Biochemist: Which surface does this nanobody cover on its target, a DUF2267 domain-containing protein from Halobacteria?

The target sequence is: MDYDTFVGEVQNRARLPSREDALRATRITLEPLGRRVDEGVAGNLAAQLPEEIGRFLAEDDATESFEWDGFVDRVVEAGEYGPEDDRGEAVHHARVVLDVVDDAVTTGAIEDLRDQIAPADDWNELFALVDQEEKPVEGEQRSE

The starting nanobody is: EVQLVESGGGLVQAGGSLRLSCVASGIDLEDSFMAWYRQPPGNERDWVATIYDDITEYADSVKGRFTVSRDNAKNTLYLQMNSLEPEDTATYYCWDYLNQIWGQGTLVTVSS

In silico complex, binder last:
Amino acid sequence: MDYDTFVGEVQNRARLPSREDALRATRITLEPLGRRVDEGVAGNLAAQLPEEIGRFLAEDDATESFEWDGFVDRVVEAGEYGPEDDRGEAVHHARVVLDVVDDAVTTGAIEDLRDQIAPADDWNELFALVDQEEKPVEGEQRSE
Amino acid sequence: EVQLVESGGGLVQAGGSLRLSCVASGIDLEDSFMAWYRQPPGNERDWVATIYDDITEYADSVKGRFTVSRDNAKNTLYLQMNSLEPEDTATYYCWDYLNQIWGQGTLVTVSS
């Protein structure tokens, strides 16, 4: 998946008003994930994403130990969310970003990410759209 | 200064094999997340394989035909390419994740 397609899919699925907003949603989701997982998981995702997108995972090689609520806090803090749409909107955007990442990378890359974080209880929230019962066939174009 | 230098490309017949090398300086490959990419003529650069801590991943198009490995004593990354097809014709690059460094590339041409 190329850069323009990735950003366009995030914008479309999250119903964001601009490509800048879609890129911001992508950045604020992937940067804290890159700090939460080890280099092997982050690197393998980054290698399969467009270079401009994968770079967000490589922003810092230091790791942090936060769980789902700490992740959402980081997304909310980095985003431009209003008081009434803070956590719900942040979670929705993060889910959309992960859904587009799932389309862009191998199943093994997503499973490695999930295996590293999902043993902690609420991380399954991040994969809600990835885990949808009905998904488009892999390799088919879903948007124009 | 960090440098990656690929070599071992050339012309090969379909069904043949080649081994590419990527010699690194300025980094220690033993501790590095490394990848191979390829750029077919007139197309975008595609991910081929990754290696980190002896864990490897492959693109579906090369799985079972290509093998990534490294020799830590020579600080060299390898890509063994077997059962080559004309569609494998590309410039092959090695990549270091942490430093975001590319090699210069080595051309592989597979004739039918």
């Amino acid at each position: 998946m190329d850069y323009d397609t990735f950003v366009g899919e995030v914008q479309n699925r999250a119903r964001l008003p601009s490509r800048e907003d879609a890129l911001r949603a992508t950045r604020i989701t992937l940067e804290p994930l890159g700090r939460r997982v080890d280099e092997g998981v982050a690197g393998n995702l980054a290698a399969q994403l467009p270079e401009e997108i994968g770079r967000f995972l490589a922003e810092d090689d230091a790791t942090e130990s936060f769980e789902w609520d700490g992740f959402v806090d980081r997304v909310v803090e980095a985003g431009e969310y209003g008081p009434e749409d803070d956590r719900g909107e942040a979670v929705h955007h993060a889910r959309v970003v992960l859904d587009v990442v799932d389309d862009a990378v191998t199943t093994g890359a997503i499973e490695d990410l999930r295996d590293q974080i999902a043993p902690a209880d609420d991380w399954n929230e991040l994969f809600a759209l990835v885990d949808q019962e009905e998904k488009p066939v892999e390799g088919e174009q879903r948007s124009e | 200064e960090v440098q990656l230098v690929e070599s071992g490309g050339g012309l090969v017949q379909a069904g043949g094999s080649l081994r590419l090398s990527c010699v690194a300086s300025g980094i220690d490959l033993e501790d590095s997340f490394m990848a191979w990419y390829r750029q077919p003529p007139g197309n975008e650069r595609d991910w081929v394989a990754t290696i980190y801590d002896d864990i490897t991943e492959y693109a579906d198009s090369v799985k079972g035909r290509f093998t990534v490995s490294r020799d830590n004593a020579k600080n060299t990354l390898y890509l063994q390419m077997n059962s080559l097809e004309p569609e494998d014709t590309a410039t092959y690059y090695c990549w270091d994740y942490l430093n975001q460094i590319w090699g210069q590339g080595t051309l592989v041409t597979v004739s039918s």

Structural biologist: A mostly helical patch, from target E39 through G43 and N44 to Q48, with A58 and T106 nearby. Numbering is sequential along each chain, not an antibody scheme. The structures and the changes in binding all come from computation, not measurement.

Biochemist: The first round makes I55L and L98R in the binder. I55 in CDR2 has no steady contact, and L98 in CDR3 rests on target E39. Is predicted binding lower or higher?

Structural biologist: Higher, so this becomes the running best. R98 keeps the packing and adds a salt bridge to E39, while L55 makes no steady contact. Charge pairing is the likely reason, though the edits come together.

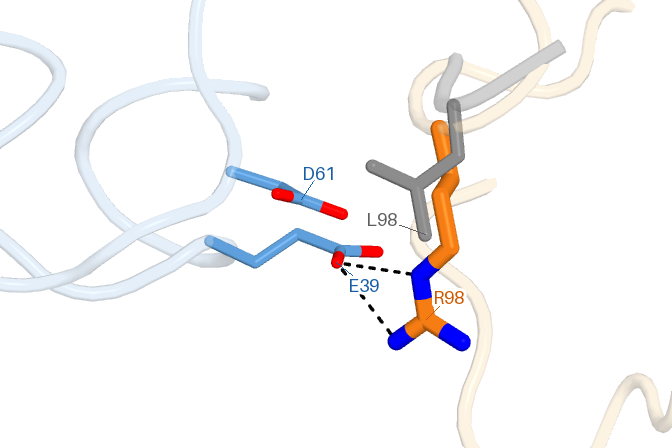
L98R near target E39 and D61, with the old side chain gray, the new one orange and target residues blue. In every panel, a dashed line is a polar contact in that particular model; a bond that most other predictions lack is treated as absent in the text.

Biochemist: Next come M34L and Y52F. M34 in CDR1 has no steady contact, while Y52 in CDR2 lies against target E39 and G40. How would they change the interaction?

Structural biologist: They would weaken it, the prediction says. F52 keeps G40 but loses E39, and L34 still makes no contact. The tyrosine's hydroxyl may suit that acidic neighbor.

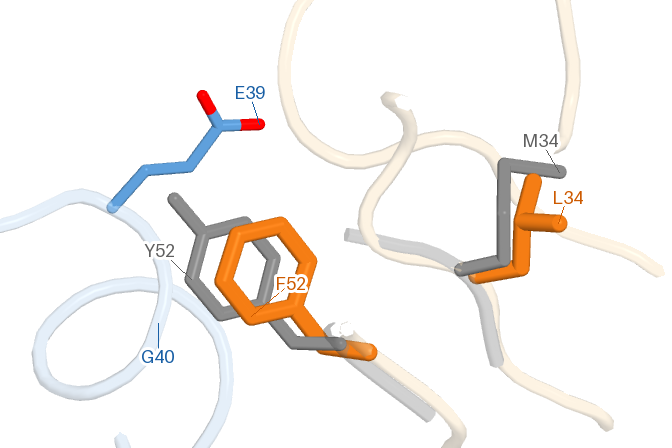
Y52F and M34L, with target E39 and G40.

Biochemist: Take S32V, Y97G and R98P. S32 grazes target E39, and R98 pairs with it. Y97 in CDR3 covers target E39, A42, G43, A46 and A58, and hydrogen-bonds to the backbone of L57 and A58. Stronger or weaker?

Structural biologist: Predicted to be far weaker, and the binder cannot be placed reliably. Losing both the ring and the salt bridge is a plausible cause.

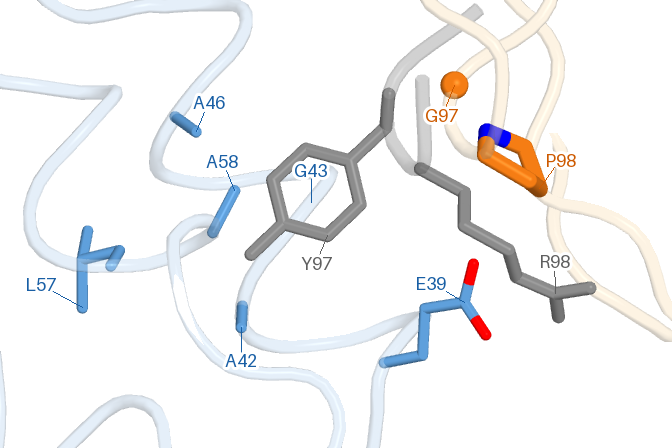
Y97G and R98P, with target E39, A42, G43, A46, L57 and A58.

Biochemist: Now F33A, Y52N and E57I. F33 in CDR1 spans target E39, G40, G43 and N44, with a backbone hydrogen bond to E39. Y52 covers E39 and G40, and binder E57 in CDR2 sits near target D112, a like charge. Does binding go up or down?

Structural biologist: Far down in the prediction, with no dependable pose. Glycines leave the target helix open for a ring to lie on, and small replacements probably cannot cover it.

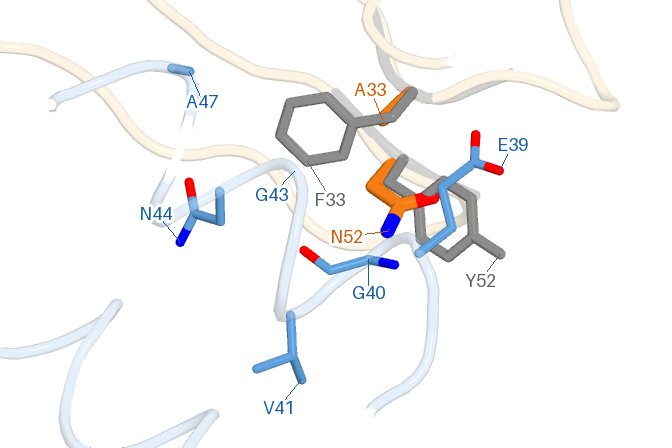
F33A and Y52N laid onto the earlier pose, with target E39, G40, G43 and N44.

Biochemist: What would F33T and T50Q do? F33 lies on that helix, and T50 in CDR2 hydrogen-bonds to target N44.

Structural biologist: They would greatly weaken predicted binding, leaving the docking uncertain. Threonine offers less surface than the ring, and glutamine may be too long for the N44 bond.

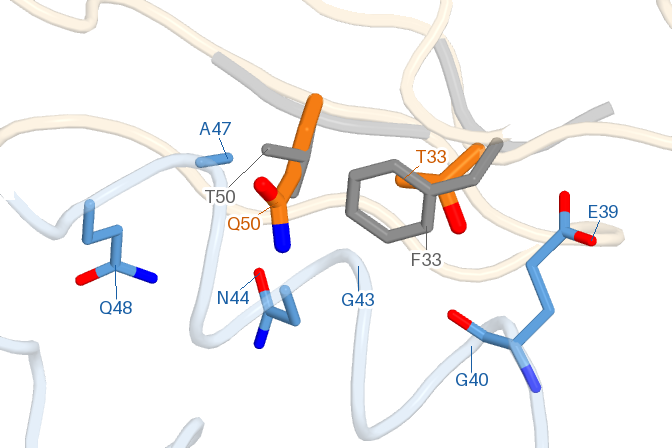
F33T and T50Q laid onto the earlier pose, with target E39, G40, G43 and N44.

Biochemist: Then D31E, Y52E and Y97V. D31 brushes target E39, Y52 covers E39 and G40, and Y97 reaches across to L57 and A58. Do they strengthen or weaken binding?

Structural biologist: They are predicted to weaken it severely, and no trustworthy pose emerges. E52 may repel target E39, and valine lacks tyrosine's reach.

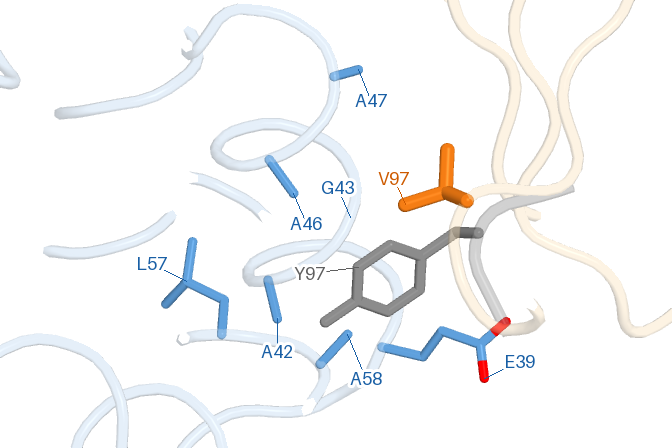
Y97V laid onto the earlier pose, with target G43, A46, L57 and A58.

Biochemist: And A35L, Y52S and Q100Y? A35 has no steady contact, Y52 sits on target E39 and G40, and Q100 in CDR3 leans on target R55. Lower or higher?

Structural biologist: Much lower, as computed, again without a reliable placement. Serine gives up the ring, and the larger residues may crowd their neighbors, but the effects cannot be separated.

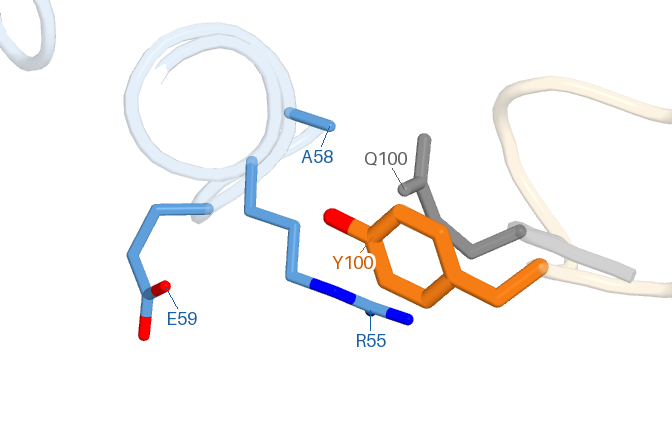
Q100Y laid onto the earlier pose, with target R55, A58 and E59.

Biochemist: How would Y52K and Q100N affect things? They replace the same contacts, with target E39 and G40 and with R55.

Structural biologist: They would weaken the modelled interaction. K52 forms a salt bridge with E39 but leaves G40, and N100 hardly reaches R55. Binder F33 and Y97 lose hydrogen bonds to target E39 and L57, and binder W95 loses A46. A charge pair apparently cannot make up for all that.

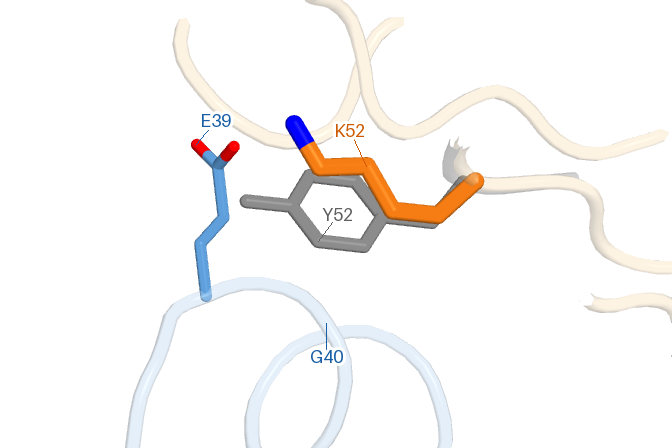
Y52K, with target E39 and G40.

Biochemist: Next are L29V, M34L and E57D. L29 and M34 have no steady contact, and E57 sits near target D112. Stronger or weaker?

Structural biologist: Predicted to be stronger, and this is the new running best. D57 hydrogen-bonds to target N44, Q48 and T106, and packs against T106. Binder T50 and L55 settle onto N44, although F33's bond to E39 and W95's contact with A46 go. V29 and L34 make no contact, so the likely explanation is a shorter acid that fits the polar cluster and avoids D112.

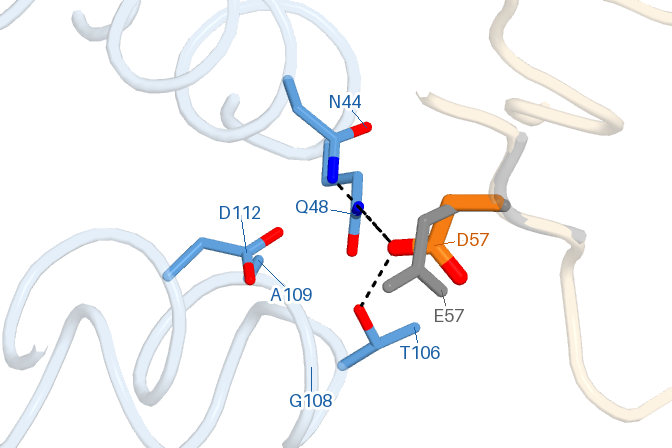
E57D, with target N44, Q48, T106 and D112.

Biochemist: Now D31S and Y52F. D31 has no steady contact here, while Y52 packs against target E39 and G40 and hydrogen-bonds to E39. Is binding lower or higher?

Structural biologist: Lower, by prediction. F52 keeps the packing but loses the hydrogen bond, and S31 makes no contact. Y52F has now fared worse alongside different edits, which points to the hydroxyl.

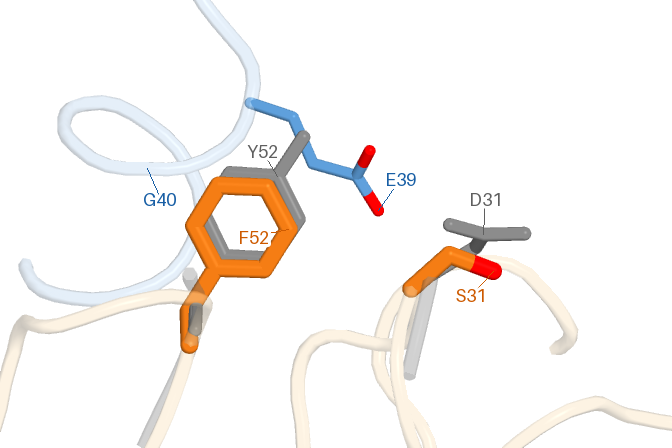
Y52F and D31S, with target E39 and G40.

Biochemist: What would D57Y and Y97L do? D57 bonds to target N44, Q48 and T106, and Y97 covers the patch from E39 to A58, bonding to L57's backbone.

Structural biologist: They would sharply weaken predicted binding. Y57 only packs against N44, and L97 keeps just G43 and A58. Binder T50 and L55 lose N44, while Q100 gains a hydrogen bond to target R55. The lost polar anchors probably outweigh that gain.

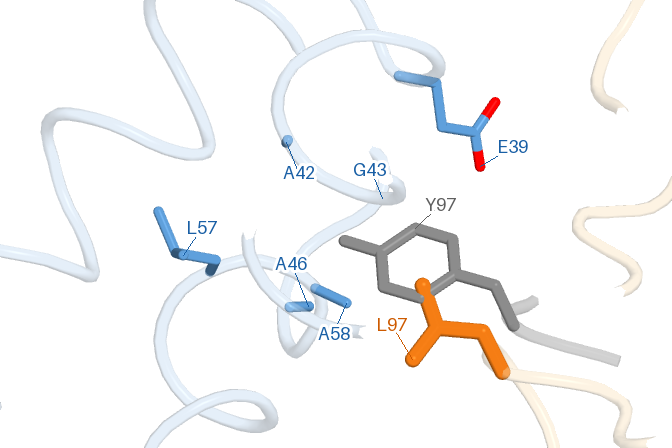
Y97L, with target E39, A42, G43, A46, L57 and A58.

Biochemist: Consider D28T in CDR1 and D53K in CDR2. Neither aspartate steadily touches the target. Do the edits strengthen or weaken binding?

Structural biologist: They are predicted to strengthen it, and both join the running best. Neither new residue makes steady contact, though binder F33 gains target A47. The contacts do not really explain this; less negative charge may suit an acidic target.

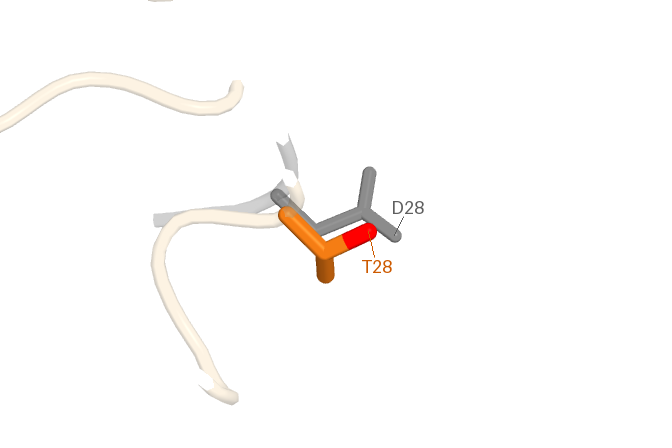
D28T, with no target residue close enough to draw.

Biochemist: Then D57N, Y58F and Y97R. D57 holds target N44, Q48 and T106, binder Y58 grazes T106, and Y97 fills its usual patch. Does binding rise or fall?

Structural biologist: It is expected to fall steeply, and the pose shifts. N57 merely rests on N44, and F58 loses contact. R97 pairs with target E39 and keeps the L57 bond, but gives up A46 and A58. Binder F33, W47 and T50 lose packing too. Matching aspartate's shape or tyrosine's reach seems insufficient.

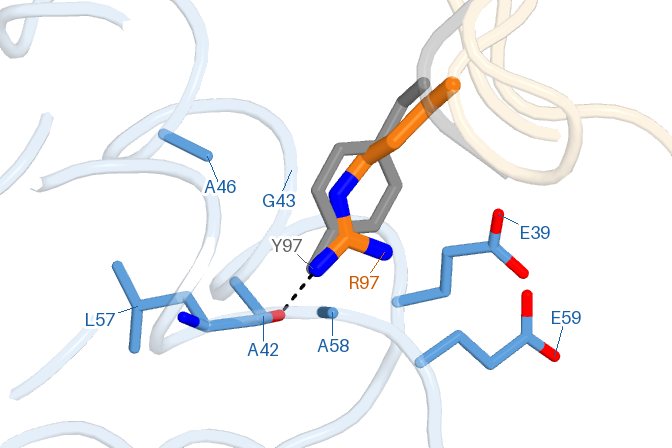
Y97R, with target E39, A42, G43, A46, L57 and A58.

Biochemist: How would W95V and Y97A change the interaction? W95 in CDR3 sits on target A47, and Y97 stretches from E39 to L57 and A58.

Structural biologist: They would weaken it greatly in the model. Neither replacement holds a contact, and binder F33 loses target E39 and A47, though D57 gains packing on N44. Small side chains presumably cannot bridge the gap.

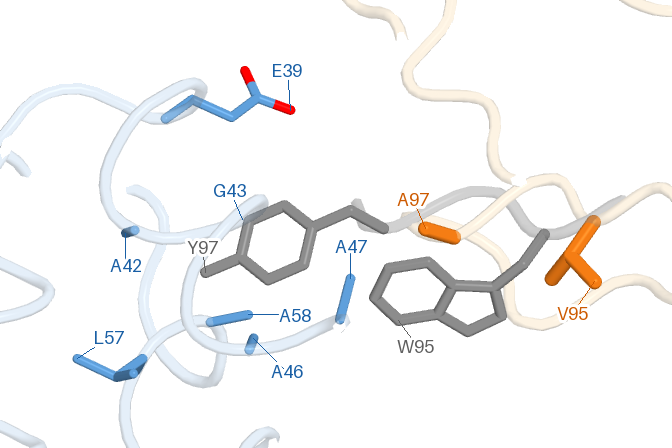
Y97A and W95V, with target G43, A46, A47, L57 and A58.

Biochemist: And D31N with Y97A? D31 just skims target E39, and Y97 has those same broad contacts. Stronger or weaker?

Structural biologist: Predicted to be far weaker. Neither new residue makes steady contact, and binder F33 and W95 lose target E39 and A47 respectively. With W95 retained and D31 so marginal, the missing tyrosine is the likely cause.

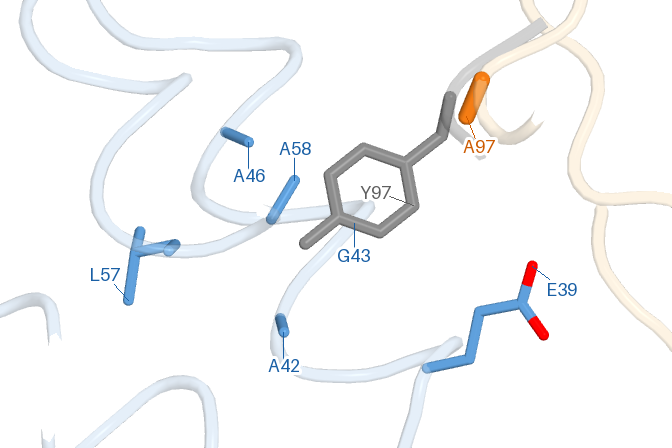
Y97A, with target E39, A42, G43, A46, L57 and A58.

Biochemist: Which design is best overall?

Structural biologist: The one carrying D28T, L29V, M34L, D53K, I55L, E57D and L98R. Its predicted binding is far better than the start's, with a confidently modelled interface.

Its sequence is: EVQLVESGGGLVQAGGSLRLSCVASGITVEDSFLAWYRQPPGNERDWVATIYKDLTDYADSVKGRFTVSRDNAKNTLYLQMNSLEPEDTATYYCWDYRNQIWGQGTLVTVSS

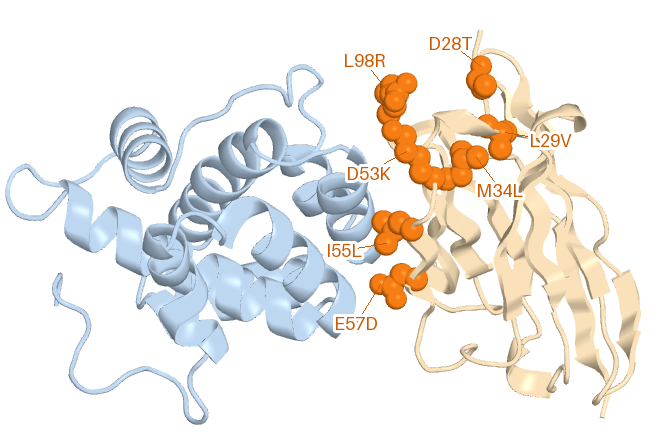
The final complex, with the target pale blue, the binder pale orange and side chains that differ from the start as orange spheres.

Biochemist: So what does this target want from a binder?

Structural biologist: The predictions favor aromatic rings over the helix's glycines and alanines: binder F33, W95, and tyrosines at 52 and 97, whose hydroxyls can reach polar partners. Framework Y37 and W47 also cover target A47, though they are never varied. Around target N44, Q48 and T106, the predictions favor short polar side chains, T50 and D57, with L55 packing alongside. Arginine at binder 98 complements target E39, and less acidic loops may help.

They disfavor shrinking the rings, trading either tyrosine for a charge even when a salt bridge forms, and putting a longer or uncharged side chain at binder 57. Since every round combines edits, each single preference remains an inference.